# Side-chain choices in a minibinder for a RING domain

The target is a RING-type domain-containing protein from Pleosporales, possibly just one domain of it: MPRNIPQGHIFNFLQNHTIPLPLSSHLLNPLAENPCPICLTQYSSPPHDYVHPQHNPDAPEYAVQVRNKGPCKHIFGRTCIEKQIRAAQPWSHTCPLCRHEWFPAPNQGRTEVLGHVEHALNGLARVDVGDAEVRRELEDVEAAVERIREVLYGNRWV

The starting design is a 76-residue minibinder: GRAEEAVDYILRAYEASGDDEEAANRFFLMLYYQGPGLSDEEVERYMERLPERVREKLERRYEEDPDYYREYRRNR

Co-folded model of the target and the binder:
């Protein structure tokens, strides 16, 4: 199952679900000694000619606040929030501080698929054949389905 | 170092909010981004500085999903 968030979804999130904060923002004043939680860099103002959410790797890290994602209103550096989203980790679709989903979980339907896999394995276990060649083929199928189950369990974080 | 700064910020944020879940999440975030290069002893030392409730949450998460935390430790 892919862990990468589609590029269009990332751009939409950065453009429509984050808002840049100036250093004078009251949201930063109580947090003046709390830099970006990812890179620990103190926030700066965006460059004069910068247009949010464009990425400029040479620009100082400025603060963005998450918006319209339920109760999540957390603040990160502009570069770091994108780095987090692109990290392709089991948790990259969620806020790293509160775990609320910024993007749909990539494992939607996983429980249903596991149910079908378990049903198939239960069915295979009931089969009793005398022909050794057929039995070997069924064992190969069962092993393959067991490997699918292992992959699905190993991706339960995603 | 930067891990030290991260732990200091976790404790300050916790003092203001009392949010055990967020503090545990912040500590995991520090381990992911600042943790490569830390020894197991350094990680344990930082864990001991956390409030007991936060440390217990981290330990419970490890017990519930050890592959998640083991995968992180392999990248240290």
């Amino acid at each position: 199952m892919p862990r990468n968030i589609p590029q269009g979804h990332i751009f939409n999130f950065l453009q429509n679900h984050t808002i840049p904060l100036p250093l004078s923002s009251h949201l930063l004043n109580p947090l003046a000694e709390n830099p970006c939680p990812i890179c620990l860099t103190q926030y700066s103002s965006p460059p004069h000619d910068y247009v949010h959410p464009q990425h400029n790797p040479d620009a100082p890290e400025y603060a963005v606040q998450v918006r319209n994602k339920g109760p999540c209103k957390h603040i990160f550096g502009r570069t770091c929030i994108e780095k987090q989203i692109r990290a392709a980790q089991p948790w990259s679709h969620t806020c790293p501080l509160c775990r609320h989903e910024w993007f749909p979980a990539p494992n939607q339907g996983r429980t249903e698929v596991l149910g079908h896999v378990e049903h198939a394995l239960n069915g295979l276990a009931r089969v009793d054949v005398g022909d050794a060649e057929v039995r070997r083929e069924l064992e190969d199928v069962e092993a393959a389905v067991e490997r699918i189950r292992e992959v699905l369990y190993g991706n339960r974080w995603v | 170092g930067r891990a030290e700064e991260a732990v200091d910020y976790i404790l300050r944020a916790y003092e203001a909010s009392g949010d055990d879940e967020e503090a545990a999440n912040r500590f995991f975030l520090m381990l992911y981004y600042q943790g490569p290069g830390l020894s197991d002893e350094e990680v344990e030392r930082y864990m001991e500085r956390l409030p007991e409730r936060v440390r217990e949450k981290l330990e419970r998460r490890y017990e519930e999903d050890p592959d998640y935390y083991r995968e992180y430790r392999r990248n240290r």

The site is mostly loops. On the target it takes in Glu33 to Thr41, His74, Gln89 to Trp91 and Pro96 to Arg99, along with a helix carrying Lys83 and Gln84. The binder meets it mainly with its first two helices, with help from the fifth.

Structures and effects alike come from computer prediction, and none has been measured. Each round makes a substitution in the binder and compares it with the reference, the leading design at that point.

Round 1. Tyr9Leu improves the modelled interface. In the first helix, tyrosine lies against the target's Glu33, Asn34 and Pro35 and hydrogen-bonds to the Glu33 backbone. Leucine rests on Pro35 and Pro37 instead, and the nonpolar proline rings plausibly suit a compact hydrophobic partner. Elsewhere, the binder's Glu22 gains contact with target Leu97, while its Arg12 loses a salt bridge to Glu33 and its Tyr33 loses touch with Lys83. This design becomes the reference.

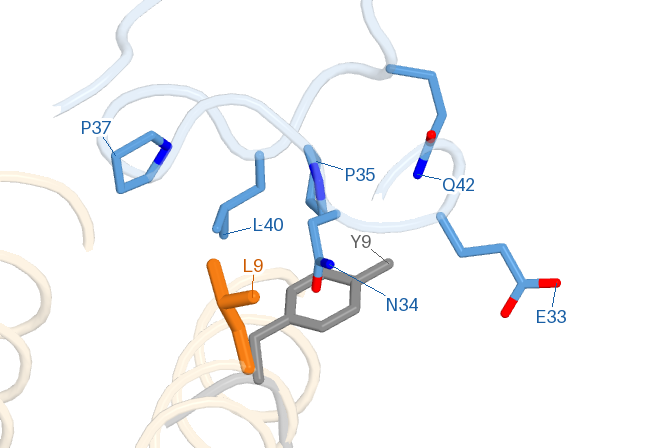
Tyr9Leu near target Glu33, Asn34, Pro35 and Pro37, with the old side chain in gray, the new one in orange and target residues in blue. Only one of the repeated predictions is pictured each time, with dashes for its possible hydrogen bonds; the text follows the consensus of the predictions, so the two can differ.

Round 2. With Arg2Lys, the modelled interface is essentially unchanged. Arginine, at the start of the first helix, touches target Leu40 and hydrogen-bonds to its backbone. Lysine bonds to the neighbouring Cys39 backbone, so one long, positive donor seems able to stand in for the other here. The reference keeps arginine.

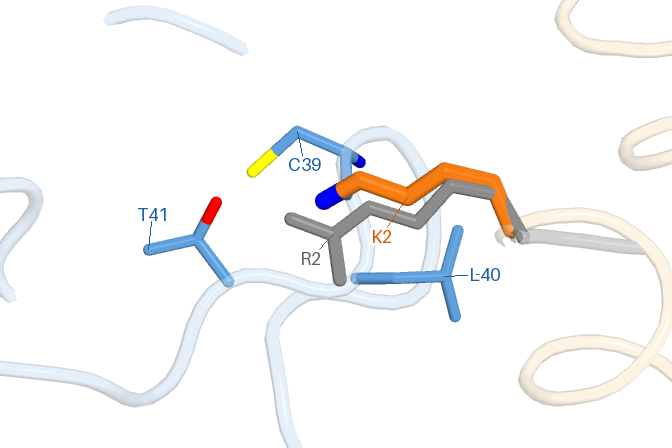
Arg2Lys beside target Cys39, Leu40 and Thr41.

Round 3. Asn75Gly leaves the modelled interface about level. This loop position near the binder's C-terminus has no consistent contact with the target as either residue, and the substitution is not kept.

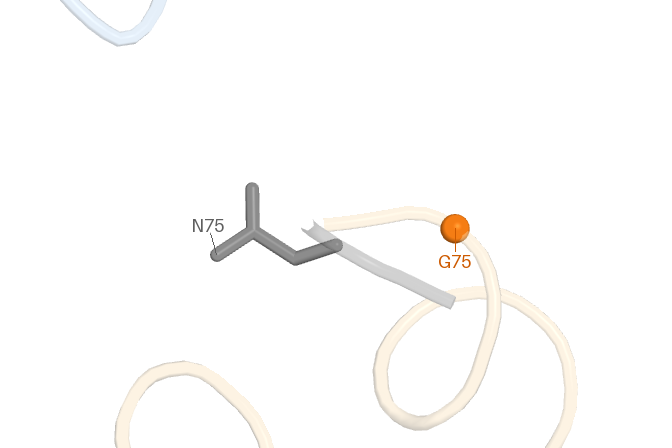
Asn75Gly, with no target residue near enough to show.

Round 4. Leu9Ala makes the modelled interface deteriorate sharply. Leucine's contacts with target Pro35 and Pro37 vanish, and alanine finds no lasting replacement. With tyrosine workable and leucine better, the position appears to need enough nonpolar bulk to reach the prolines. Leucine stays.

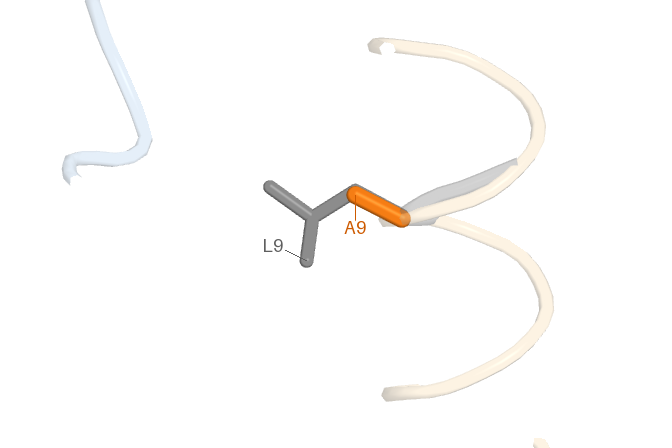
Leu9Ala, with the old binder overlaid on the new pose and no target residue in drawing range.

Round 5. Under Arg2Phe, the modelled interface deteriorates badly. The binder can no longer be placed reliably, so phenylalanine's contacts are unknown. Unlike arginine and lysine, its ring cannot donate a hydrogen bond to the target backbone around Cys39 and Leu40, which may be why it fails.

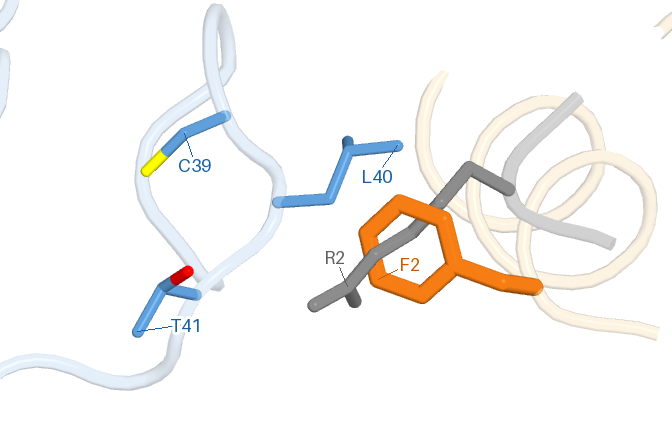
Arg2Phe overlaid on the earlier pose, near target Cys39, Leu40 and Thr41.

Round 6. Leu29Glu brings a large deterioration in the modelled interface. Leucine, in the second helix, nestles against target Pro37, Ile38 and Pro96, a nonpolar patch where a charge would probably be costly to bury. The variant docks differently, with glutamate touching target Phe11, Gln54 and His55, hydrogen-bonding to the His55 backbone and forming a salt bridge with Arg78. These new partners do not make up for the original fit.

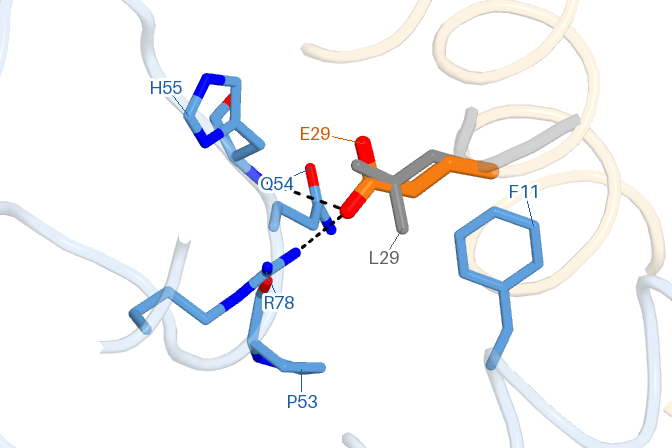
Leu29Glu with target Phe11, Gln54, His55 and Arg78, the old binder overlaid on the new pose.

Round 7. Tyr72Leu improves the modelled interface. Tyrosine, in the fifth helix, leans on target Trp91, whereas leucine only grazes it. Across the site, the binder's Gln34 picks up contact with target Leu40. The smaller side chain may let the binder settle differently, but the contacts do not clearly explain the gain. The reference now carries Tyr9Leu + Tyr72Leu.

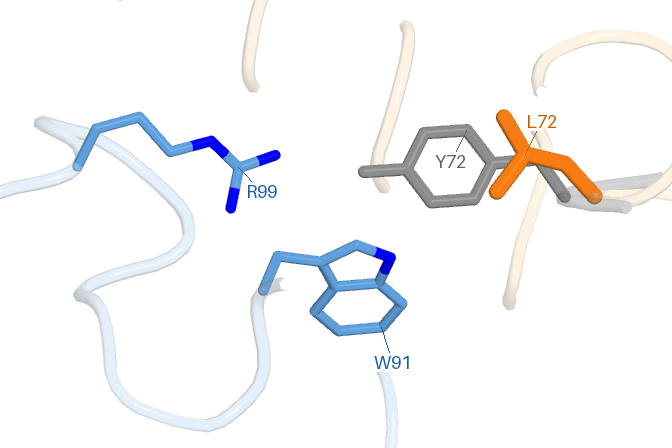
Tyr72Leu near target Trp91 and Arg99.

Round 8. Arg2Lys, tried on this new reference, makes the modelled interface deteriorate. Arginine now hydrogen-bonds to the target's Cys39 backbone, and lysine does the same while also touching Leu40. The visible loss is farther off, between the binder's Phe28 and target Trp91. A swap that was neutral in round 2 can thus carry a cost in a slightly different binder, and arginine remains.

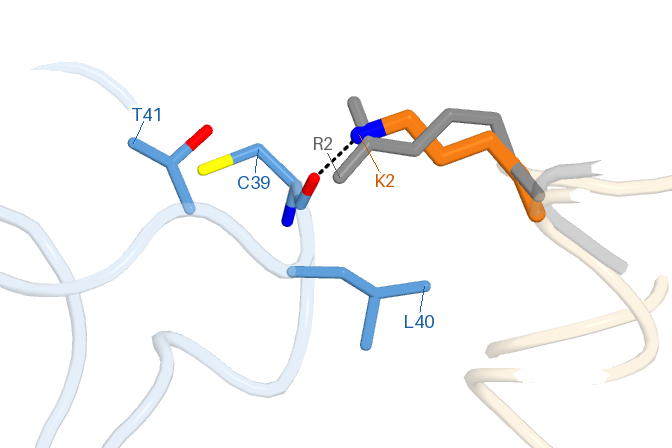
Arg2Lys in the Tyr72Leu background, beside target Cys39, Leu40 and Thr41.

Round 9. With Glu22Lys, the modelled interface deteriorates severely. Glutamate, early in the second helix, hydrogen-bonds to target His74 and touches Leu97. Lysine reverses the charge and cannot accept a hydrogen bond, a likely reason why the predicted docking becomes uncertain. It is discarded.

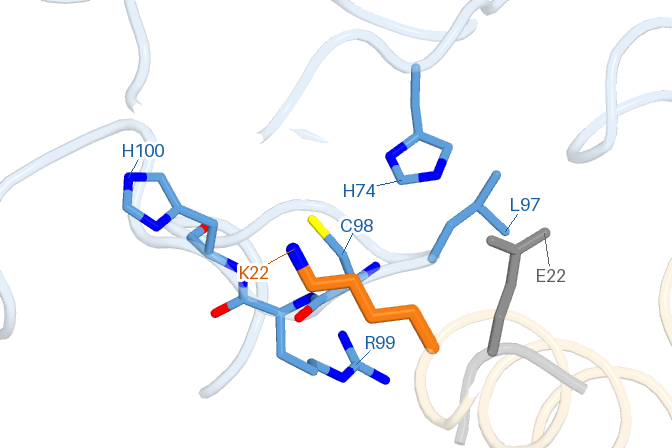
Glu22Lys overlaid on the earlier pose, near target His74, Leu97 and Arg99.

Round 10. Arg12Lys causes the modelled interface to deteriorate. From the first helix, arginine hydrogen-bonds to the target's Glu33 backbone, while lysine merely brushes Ala32 and Glu33. The bond from the binder's Glu22 to target His74 also goes. Since the charge is the same, arginine's reach and broad hydrogen-bonding tip probably matter, and it stays.

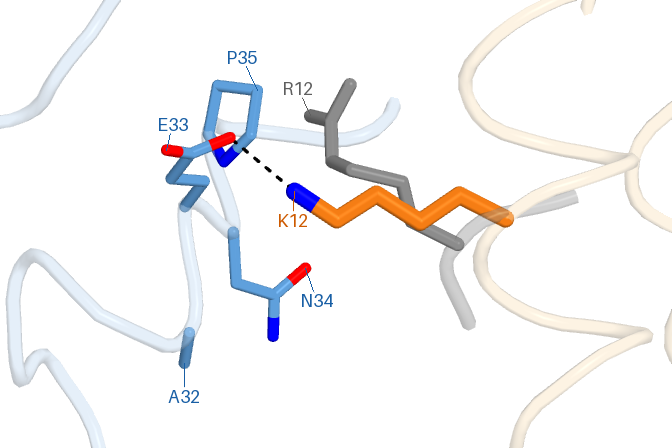
Arg12Lys alongside target Ala32, Glu33, Asn34 and Pro35.

Round 11. Leu29Ile sees the modelled interface deteriorate, though less than with glutamate. Isoleucine holds on to target Ile38 and Pro96 but misses Pro37, and the hydrogen bonds from binder Arg12 to Glu33 and binder Glu22 to His74 are lost. Isoleucine branches closer to the backbone than leucine does, which suggests that this patch selects for shape as well as greasiness. Leucine is retained.

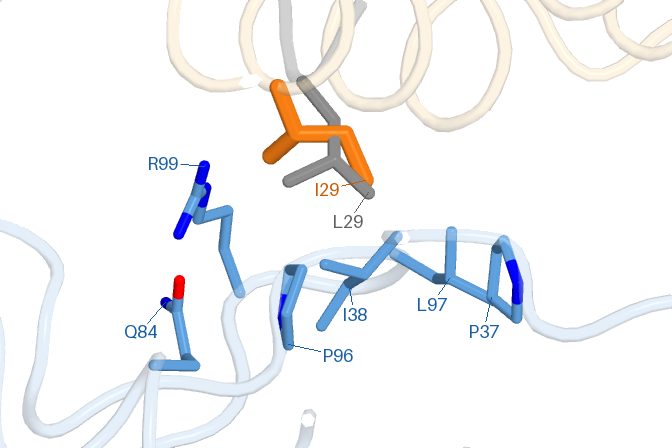
Leu29Ile among target Pro37, Ile38, Pro96 and Leu97.

Round 12. After Arg2Val, the modelled interface deteriorates steeply. Short, nonpolar valine cannot reproduce arginine's bond to the target's Cys39 backbone, and no dependable binding arrangement emerges. Together with phenylalanine, this points to a need for a long, positive donor here.

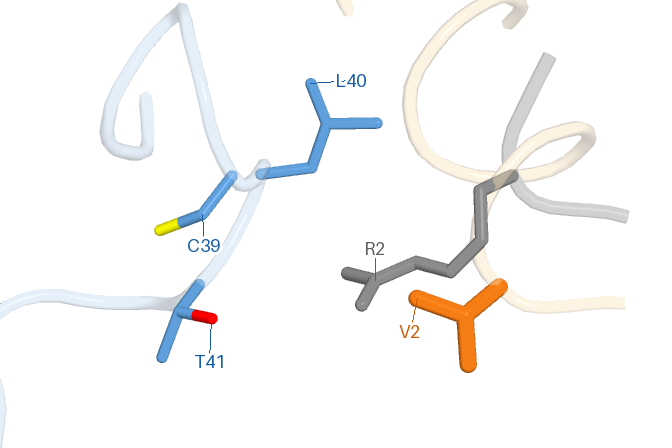
Arg2Val overlaid on the earlier pose, near target Cys39, Leu40 and Thr41.

Round 13. Asn25Asp produces a major deterioration in the modelled interface. Asparagine, in the second helix, sits against target Leu97 and hydrogen-bonds to its backbone. Aspartate has almost the same shape but trades the amide donor for a negative charge, which would be unwelcome facing a backbone carbonyl. The variant's placement is unreliable, and asparagine stays.

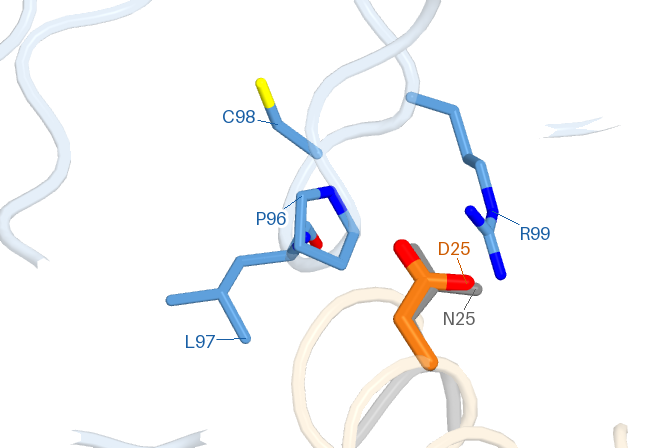
Asn25Asp overlaid on the earlier pose, next to target Pro96, Leu97, Cys98 and Arg99.

Round 14. Glu5Phe makes the modelled interface deteriorate greatly. Glutamate, in the first helix, has only glancing contact with target Leu40, and with phenylalanine the binder finds no trustworthy position. So faint a contact does not explain the size of the effect. The reference is unaltered.

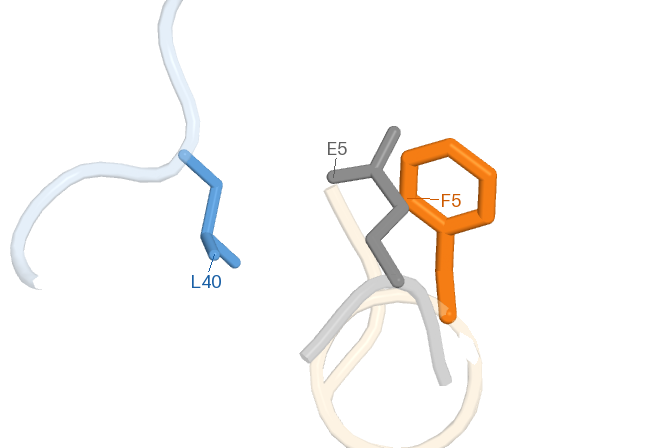
Glu5Phe overlaid on the earlier pose, beside target Leu40.

Round 15. With Asp19Ser, the modelled interface holds roughly steady. Neither residue engages the target consistently from this loop between the first two helices. The binder's Arg12 shifts its backbone hydrogen bond from target Glu33 to Leu31, so the exact partner seems negotiable. The substitution is not adopted.

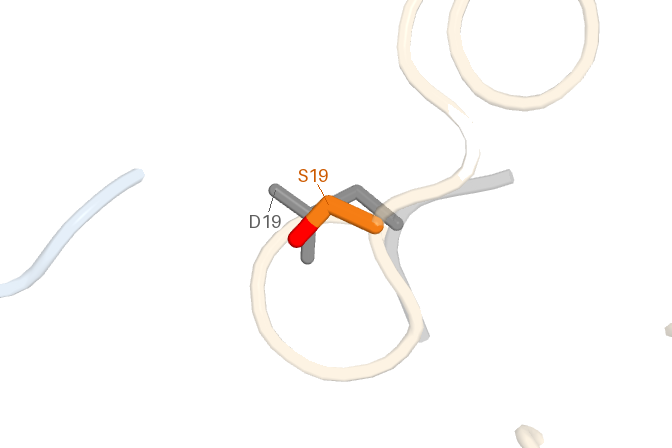
Asp19Ser, with no target residue close enough to appear.

Round 16. Glu22Tyr leads the modelled interface to deteriorate heavily. Tyrosine replaces the glutamate that meets target His74 and Leu97, and the docking again becomes doubtful. Since both a positive residue and a neutral aromatic one fail here, the carboxylate itself probably matters. Glutamate stays.

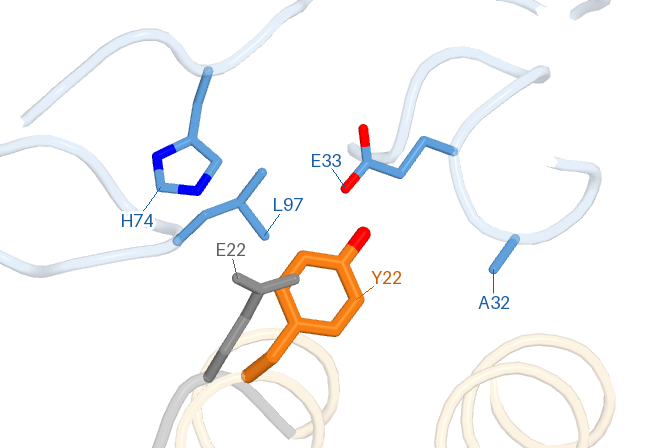
Glu22Tyr near target Glu33, His74 and Leu97.

The best design overall is Tyr9Leu + Tyr72Leu, whose modelled interface improves on the start and is predicted with confidence.

Its sequence is: GRAEEAVDLILRAYEASGDDEEAANRFFLMLYYQGPGLSDEEVERYMERLPERVREKLERRYEEDPDYYRELRRNR

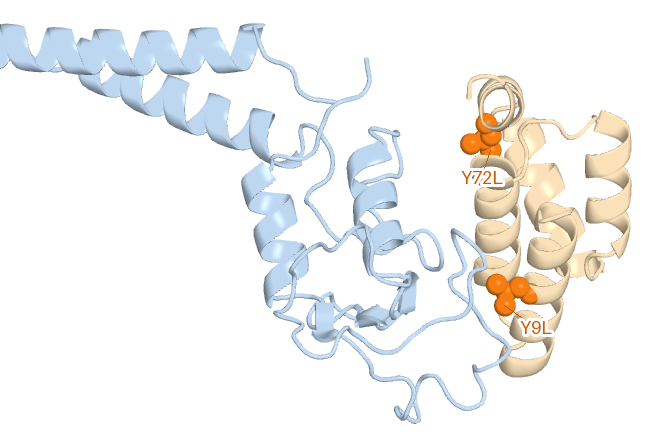
The final complex, with the target in pale blue, the binder in pale orange and the side chains at positions 9 and 72 as orange spheres.

For this target, the predictions favor a close-fitting hydrophobic centre. Leucine at binder position 9 covers target Pro35 and Pro37, and leucine at 29 meets Pro37, Ile38 and Pro96. Around them, the predictions favor specific polar partners: the binder's Arg2 and Arg12 for the target backbone at Cys39 and Glu33, its Glu22 for His74, and its Asn25 for the Leu97 backbone.

Target Trp91 is met by the binder's Phe28, Tyr32 and Tyr68, with leucine preferred to another tyrosine at 72. The binder's Tyr33 and Gln34 hydrogen-bond to target Gln84 and the Ile38 backbone, and its Ala6 and Arg26 touch Leu40 and Leu97. Apart from 72, these positions are untested. Loop positions 19 and 75 tolerate the substitutions tried.

The predictions argue against shrinking binder position 9 to alanine, putting a charge or a beta-branched residue at 29, placing hydrophobic residues at 2 or phenylalanine at 5, and removing the carboxylate at 22 or the amide at 25. Even conservative swaps such as arginine to lysine can weaken the modelled interface.